Nanobody variants against the sigma 54 modulation protein / S30EA ribosomal protein

The target is the sigma 54 modulation protein / S30EA ribosomal protein from Actinomycetes.

Target sequence: MLIQIGTDQAVHGDEALIRHFEVELATRLSRFSDHITRLDAHFSEETADDGQDRCCVLEARPAGRRTVAVSHHAGSVGEACRGAVHKLESVLESMYGRTDHRKGGDSIRHQDGHAGS

Starting nanobody, numbered sequentially along the chain: EVQLLESGGGEVQPGGSLRLSCAASGFSVSYYIMSWYRQAPGKQREWVSTITFQGNTFYAESVKGRFTISRDNAKNTLYLQMSSLRAEDTAVYYCAKATILVGGRVAESDVAYWGQGTLVTVKP

The two are predicted to dock like this:
Amino acid sequence: MLIQIGTDQAVHGDEALIRHFEVELATRLSRFSDHITRLDAHFSEETADDGQDRCCVLEARPAGRRTVAVSHHAGSVGEACRGAVHKLESVLESMYGRTDHRKGGDSIRHQDGHAGS
Amino acid sequence: EVQLLESGGGEVQPGGSLRLSCAASGFSVSYYIMSWYRQAPGKQREWVSTITFQGNTFYAESVKGRFTISRDNAKNTLYLQMSSLRAEDTAVYYCAKATILVGGRVAESDVAYWGQGTLVTVKP
């Protein structure tokens, strides 16, 4: 899975936090890495959204399935990222959860080829 | 202060073309999920087209091949180029900023901000 992160100039002061969430994106979404060829993330600031002026947008293109995109607004870049990741996980779990709802741990009898929910 | 201002609506003959514009302020259209919706008289508002921050485009089946969504990041403006217009395309067209896109479409409940709308009338 290829991960790309972009920012606008309004969030430059949060660059270290954005790098932290690059690792978080890779970690939390690693179980979907066989299903997603590319994940694009963008962090921005909006002046009009009622004190929730930081936004994270995630766009994923699952292999053989249609594009999923989510956005989340919060008071900080960290909260915006976590909210967007949660939304994306929920969508991806709905897409794959009945056949591939596996964590990175050991399986009972069927290794990584088949999973129940 | 998020504002979406549609323009470019009007009357057109069947088979004609129009380009709708949506001037945005308070945010950059290039970094969000932007959509067009329409509402015909006496009908529910329906999704027409979406463009994502990566530039991927999606269309309702009824407009696919006739309508093109695009944006101009320097002007912070979303466009809907409409061609081969039909009587059933008569509606108020709305620009929208959305929060979730699944399977290539945006549910109305996932729209964060609406424009005021611009009327398109295709003469019988």
């Amino acid at each position: 899975m290829l991960i790309q992160i972009g920012t606008d100039q309004a969030v430059h002061g949060d660059e270290a936090l954005i790098r932290h969430f690059e690792v978080e994106l890779a970690t939390r979404l690693s179980r979907f890495s066989d299903h997603i060829t590319r994940l694009d993330a963008h962090f921005s600031e909006e002046t009009a959204d009622d004190g929730q002026d930081r936004c994270c947008v995630l766009e994923a293109r699952p292999a053989g399935r249609r594009t999923v995109a989510v956005s989340h607004h919060a008071g900080s870049v960290g909260e915006a990222c976590r909210g967007a990741v949660h939304k994306l996980e929920s969508v991806l779990e709905s897409m794959y959860g009945r056949t591939d709802h596996r964590k990175g741990g050991d399986s009972i009898r069927h290794q990584d080829g088949h999973a129940g929910s | 202060e998020v504002q979406l201002l549609e323009s470019g609506g009007g009357e057109v003959q069947p088979g004609g073309s129009l380009r709708l514009s949506c001037a945005a302020s308070g945010f950059s259209v290039s970094y969000y999920i932007m959509s067009w919706y329409r509402q015909a008289p006496g009908k529910q508002r329906e999704w027409v087209s979406t463009i994502t921050f990566q530039g991927n485009t999606f269309y309702a089946e009824s407009v696919k091949g006739r309508f093109t969504i695009s944006r101009d990041n320097a002007k912070n403006t979303l466009y809907l180029q409409m061609s081969s217009l039909r009587a059933e395309d008569t509606a108020v067209y709305y620009c929208a900023k959305a929060t979730i896109l699944v399977g290539g479409r945006v549910a109305e409940s996932d729209v964060a901000y609406w424009g005021q709308g611009t009327l398109v009338t295709v003469k019988p």

All structures and outcomes here are computed rather than measured, so read every effect on binding as a prediction.

Trial 1. Are the nanobody substitutions Y32F in CDR1 and L101K in CDR3 deleterious to binding?

Result: Yes, they are predicted to be, and the starting design remains the reference, the best design so far. The pair removes a hydroxyl and puts a charge in place of a hydrophobic side chain. Neither design has a reliable pose, so contacts cannot explain the loss.

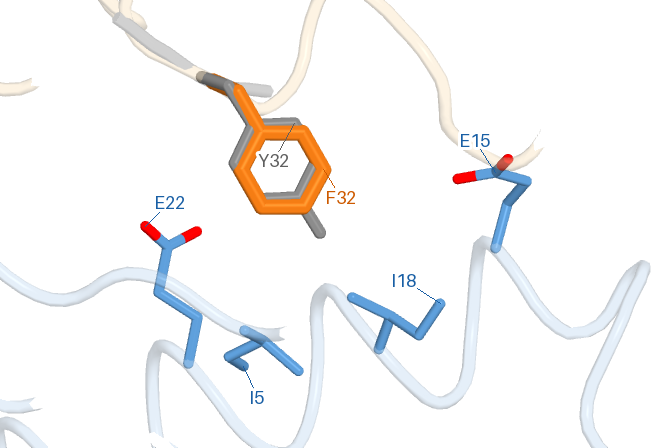
Y32F near target I5, E15, I18 and E22, with the old binder laid onto the new pose, the old side chain gray, the new one orange and target residues blue. Here and below, any dashes link polar atoms that lie close in one sampled model; the text counts only contacts that most of the models share.

Trial 2. Briefly: F53I with F58H, both in CDR2, and binding?

Result: The pair impairs predicted binding and is dropped. One phenylalanine becomes branched and aliphatic, the other more polar, but the binder's placement stays uncertain and neither change can be singled out.

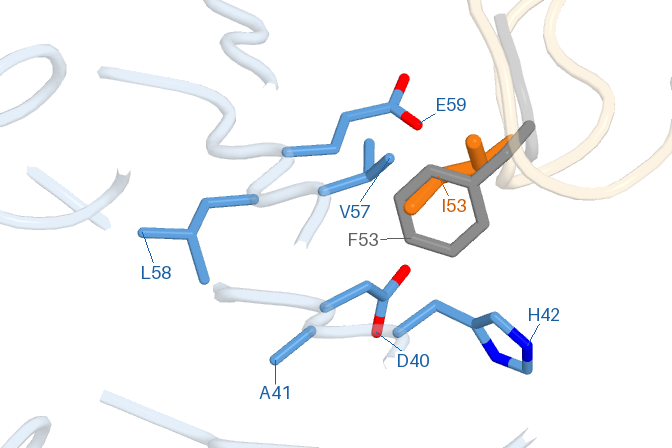
F53I with target D40, H42, V57 and E59.

Trial 3. After I33D in CDR1, how well does this binder bind?

Result: Less well than the reference, by prediction, so I33 stays. Aspartate is costly to bury, which may matter here, though there is no dependable pose to check this against.

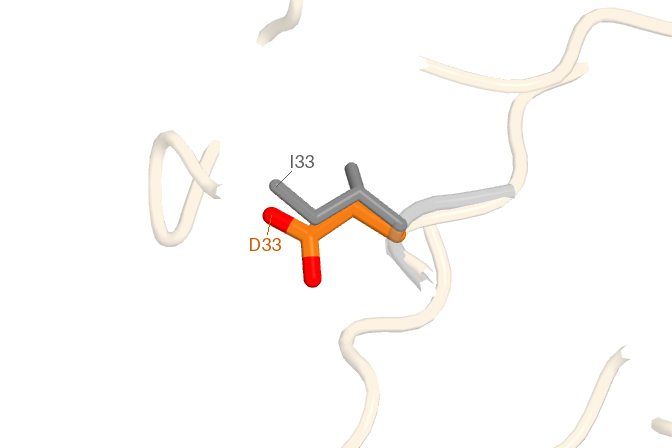
I33D, with the old binder laid onto the new pose and no target residue near enough to draw.

Trial 4. What do T52K and Q54G in CDR2 do to affinity?

Result: Nothing meaningful; predicted affinity holds steady, and the reference is unchanged. One position gains a long cation and the other loses its side chain. Since neither design docks convincingly, the tie says little about what a formed interface would tolerate.

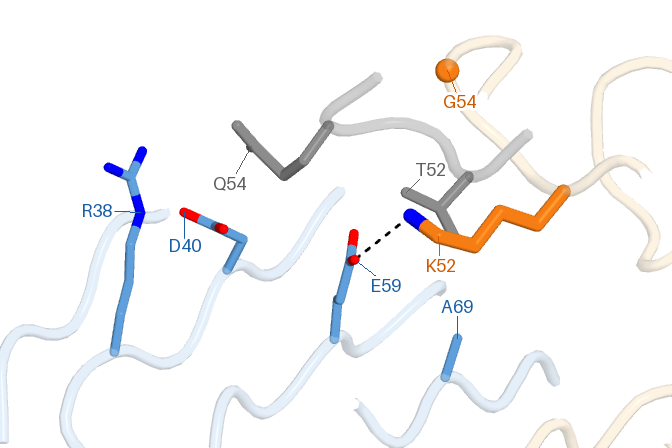
T52K and Q54G with target R38, D40, E59 and A69.

Trial 5. Does binding survive F53W in CDR2 and V102L in CDR3 intact?

Result: No, modelled binding weakens, and the pair is set aside. Both hydrophobic side chains grow, but without a settled pose the cause remains open.

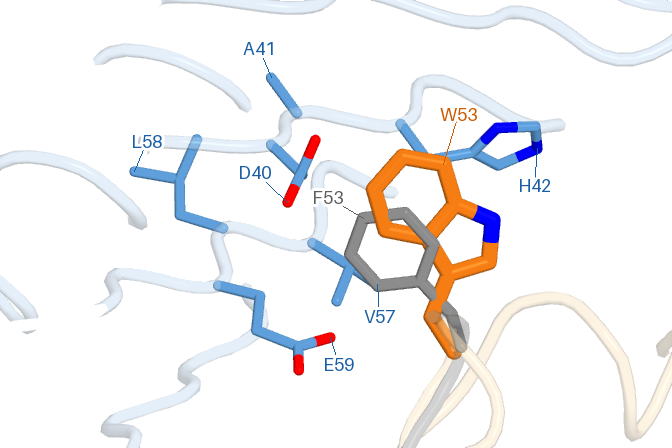
F53W with target D40, H42, V57 and E59.

Trial 6. Claim: the CDR3 variant G103N and the reference bind about equally. True or false?

Result: False; the variant is predicted to bind better and becomes the reference. The binder now takes a credible pose, with N103 grazing target R66 and M95. Such light contact hardly explains the gain; replacing a flexible glycine may instead steady the loop.

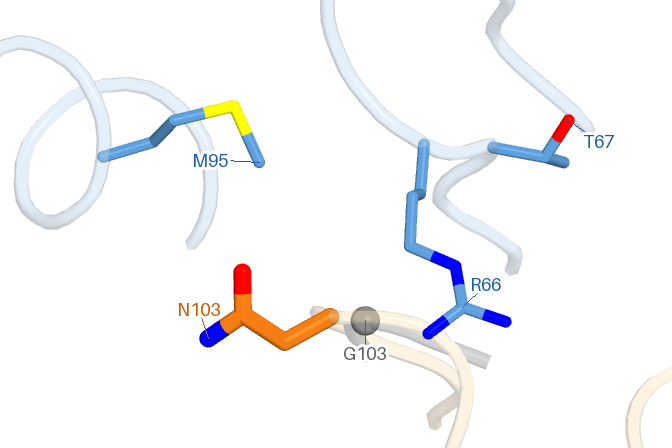
G103N with target R66, T67 and M95.

Trial 7. Are G26T in CDR1 and G104W in CDR3 deleterious to binding?

Result: Yes, severely so in the prediction, and both are discarded. In the reference, binder G26 makes a backbone hydrogen bond with target T47, and binder G104 brushes target R66. The variant has no reliable pose. Either site may lack room for its new side chain.

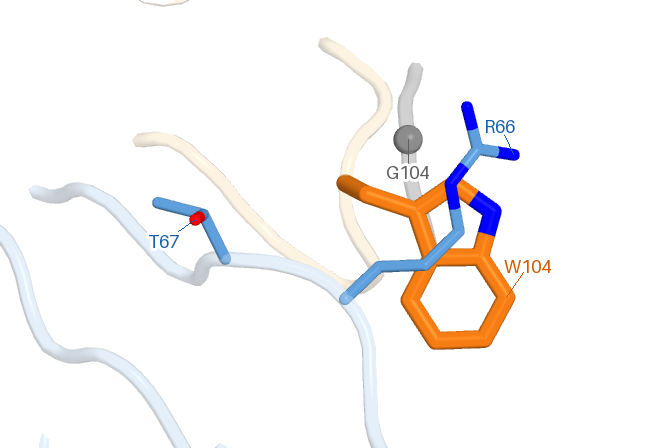
G104W near target R66 and T67, with the variant laid onto the reference pose.

Trial 8. Briefly: G104E in CDR3 and binding?

Result: It impairs computed binding, so G104 stays. Glutamate might seem a partner for target R66, which the glycine just reaches, yet it makes no lasting target contact. Binder L101 also stops packing against target A69, suggesting that the loop shifts without this glycine.

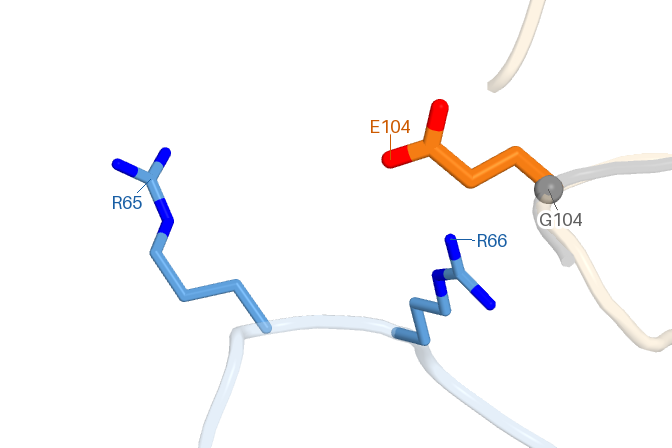
G104E with target R65 and R66.

Trial 9. After T99N in CDR3, how well does this binder bind?

Result: It is expected to bind less well, and T99 is kept. Asparagine preserves the backbone pairing with target S71 and adds a hydrogen bond to it, so the contacts do not explain the decline. Threonine's preference for an extended strand may matter more.

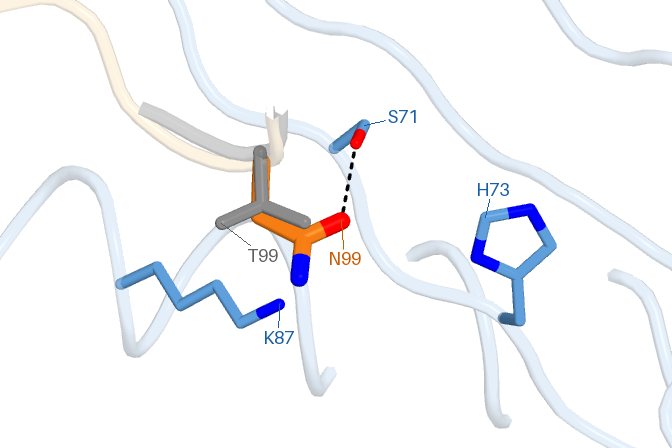
T99N with target S71, H73 and K87.

Trial 10. What does K97L in CDR3 do to affinity?

Result: It lowers predicted affinity sharply and is rejected. Binder K97 forms a salt bridge with target E46 and a hydrogen bond to target H73. Leucine's side chain can make neither, which plausibly explains why the pose becomes uncertain.

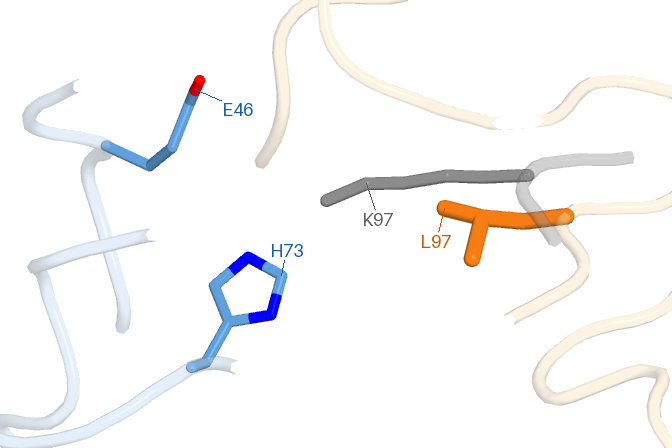
K97L with target E46 and H73.

Trial 11. Does binding survive T52R in CDR2 and K97Q in CDR3 intact?

Result: No, modelled binding weakens greatly, and the reference stands. Binder T52 rests against target E59 and hydrogen-bonds to it, whereas the variant finds no clear placement. Arginine may be too long despite its complementary charge, but losing the lysine's salt bridge to target E46 could be enough.

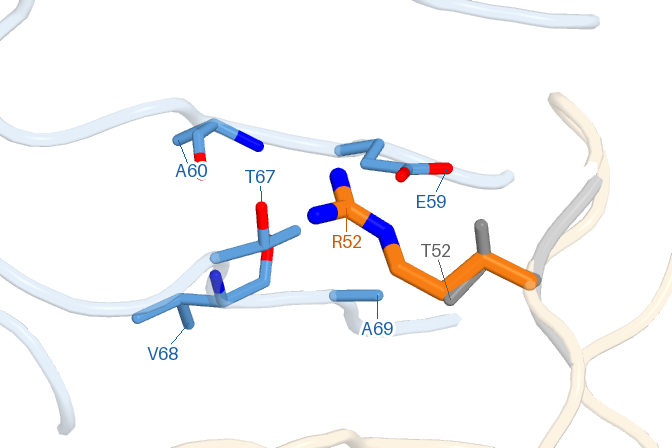
T52R near target E59, T67 and A69, with the variant laid onto the reference pose.

Trial 12. Claim: the CDR1 variant I33W and the reference bind about equally. True or false?

Result: False; the variant is predicted to bind far worse and is dropped. Binder I33 sits against A69 and V70 on a target strand, while tryptophan yields no convincing pose. Taken with I33D, this suggests a need for a hydrophobic side chain of moderate size.

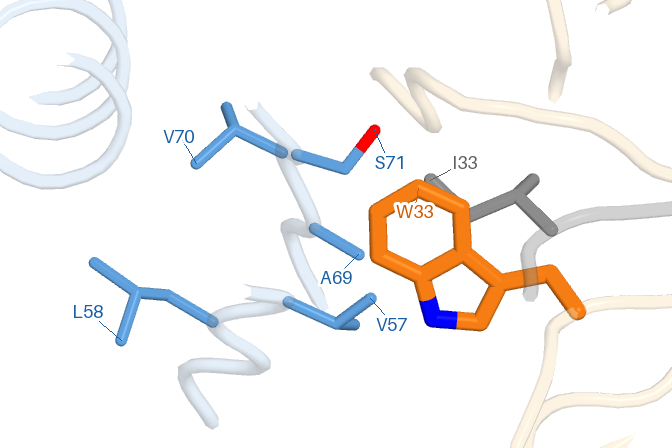
I33W with target V57, A69, V70 and S71.

Trial 13. Is Q54H in CDR2 deleterious to binding?

Result: Yes, the predicted loss is large, so Q54 remains. The glutamine lies against target D40 and E59, and its backbone hydrogen-bonds to the latter. With histidine the pose is unreliable, perhaps because a rigid ring fits this acidic patch poorly.

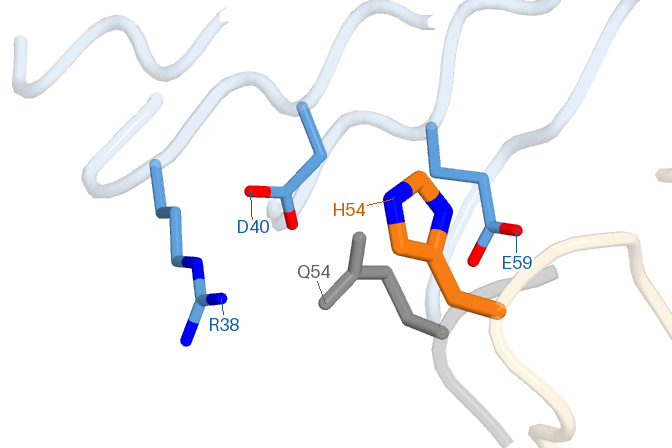
Q54H with target R38, D40 and E59.

Trial 14. Briefly: Y31F in CDR1 with L101M in CDR3, and binding?

Result: No appreciable effect is predicted, and neither is carried forward. Either ring at binder position 31 meets target H42, so the hydroxyl looks dispensable. Binder M101 keeps leucine's backbone pairing and packing with target A69 and also reaches target T67 and V68.

Elsewhere, binder I100 gains contact with target K87, and binder N103 a backbone bond with target T67. Binder G26 loses its bond with target T47, and binder F53 its contact with target A41. These shifts may cancel.

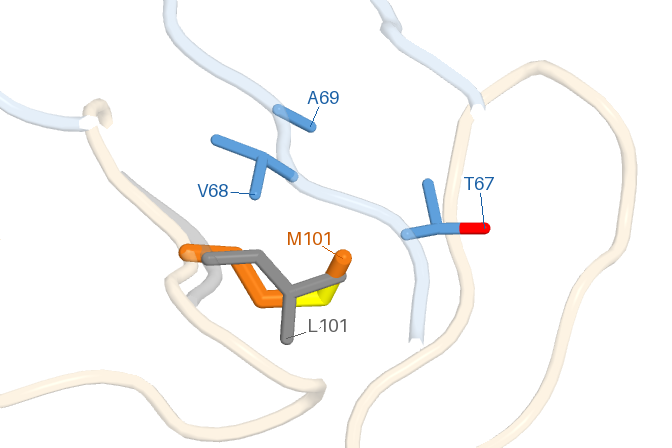
L101M with target T67, V68 and A69.

Trial 15. After L101N in CDR3, how well does this binder bind?

Result: Far less well, by prediction, so L101 stays. Leucine both lies against target A69 and pairs with its backbone; the variant has no settled pose. A short polar side chain probably shelters that pairing poorly.

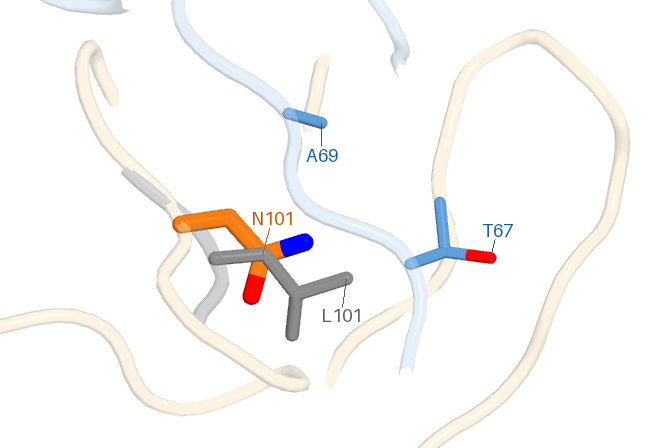
L101N with target T67 and A69.

Trial 16. What do G26R in CDR1 and L101V in CDR3 do to affinity?

Result: They lower computed affinity steeply and are discarded. The original residues make backbone bonds with target T47 and A69 respectively, but the variant cannot be placed with confidence. Valine may be too short, or arginine too bulky; the trial cannot separate them.

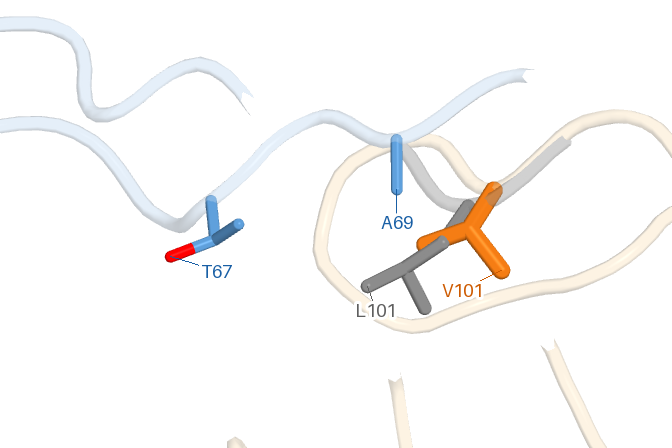
L101V with target T67 and A69.

Trial 17. Does binding survive F53M in CDR2 intact?

Result: Yes, and predicted binding improves, making this the reference. Phenylalanine spreads over target D40, A41, H42, V57 and E59. Methionine packs against just D40 and V57 of these, but its backbone now hydrogen-bonds to target E59.

Binder Q54 and E1 gain hydrogen bonds to target D40 and T47 respectively, and binder N56 meets target T67, although binder L101 loses its packing with target A69. A flexible side chain may let CDR2 settle better onto the sheet.

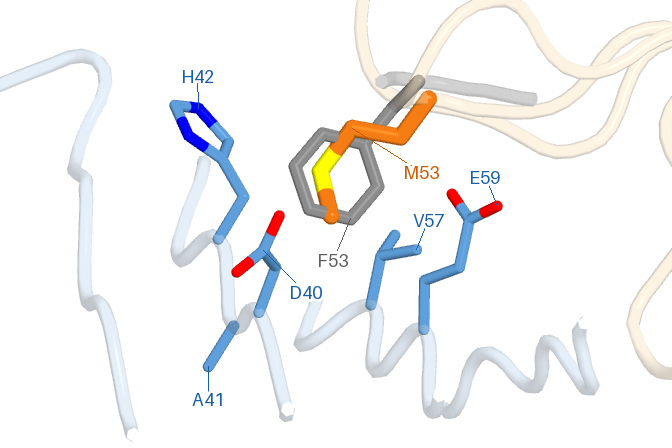
F53M with target D40, A41, H42, V57 and E59.

Trial 18. Claim: the CDR1 variant with G26S and Y32S and the reference bind about equally. True or false?

Result: False; the variant is predicted to bind far better and becomes the reference. Binder Y32 hydrogen-bonds to target S44 and E46 and lies against target E46, C55 and V57, whereas S32 makes no persistent contact. Binder S26 only skims target E46, and the bonds from binder G26 and E1 to target T47 disappear.

These losses do not explain the gain. Removing the tyrosine might relieve crowding, but neither substitution is tested alone.

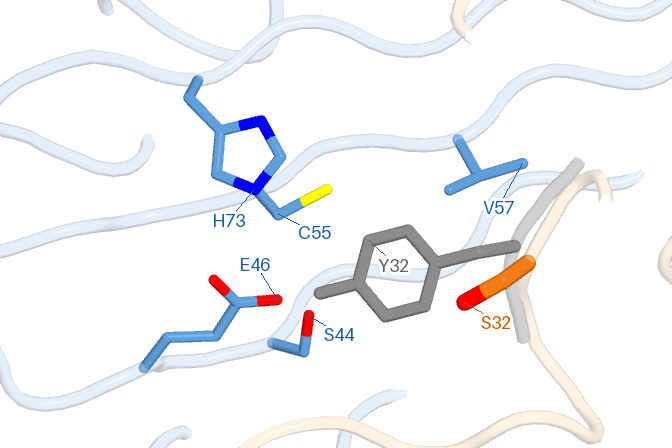
Y32S with target S44, E46, C55, V57 and H73.

The best design overall carries G26S, Y32S, F53M and G103N. It is predicted to bind far better than the start, with a confidently modelled interface.

Final sequence: EVQLLESGGGEVQPGGSLRLSCAASSFSVSYSIMSWYRQAPGKQREWVSTITMQGNTFYAESVKGRFTISRDNAKNTLYLQMSSLRAEDTAVYYCAKATILVNGRVAESDVAYWGQGTLVTVKP

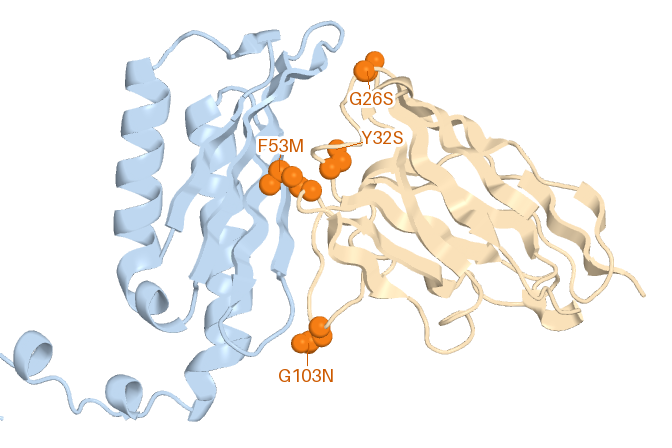
The final complex, with the target pale blue, the binder pale orange and side chains that differ from the start as orange spheres.

The predictions favor a binder whose CDR3 runs along a target strand, pairing the backbones of binder T99 and L101 with target S71 and A69. Threonine is preferred to asparagine at 99, and leucine or methionine suits 101. Hydrophobic binder I100 and V102 meet target V70 and helical V91, followed by asparagine at 103 and glycine at 104. Lysine at 97 supplies the charge opposite target E46.

Across the sheet, they favor an aromatic ring at binder position 31 against target H42, isoleucine at 33 against target A69 and V70, and methionine at 53 against target D40, H42 and V57. Neutral polar binder residues T52, Q54 and N56 hydrogen-bond to the acidic patch of target D40 and E59. Serines at binder positions 26 and 32 are favored as a pair.

In the binder, the predictions argue against removing the charge at 97, placing aspartate or tryptophan at 33, using histidine at 54 or asparagine at 101, and putting a large side chain at 104. Extra contacts alone are no assurance of better predicted binding.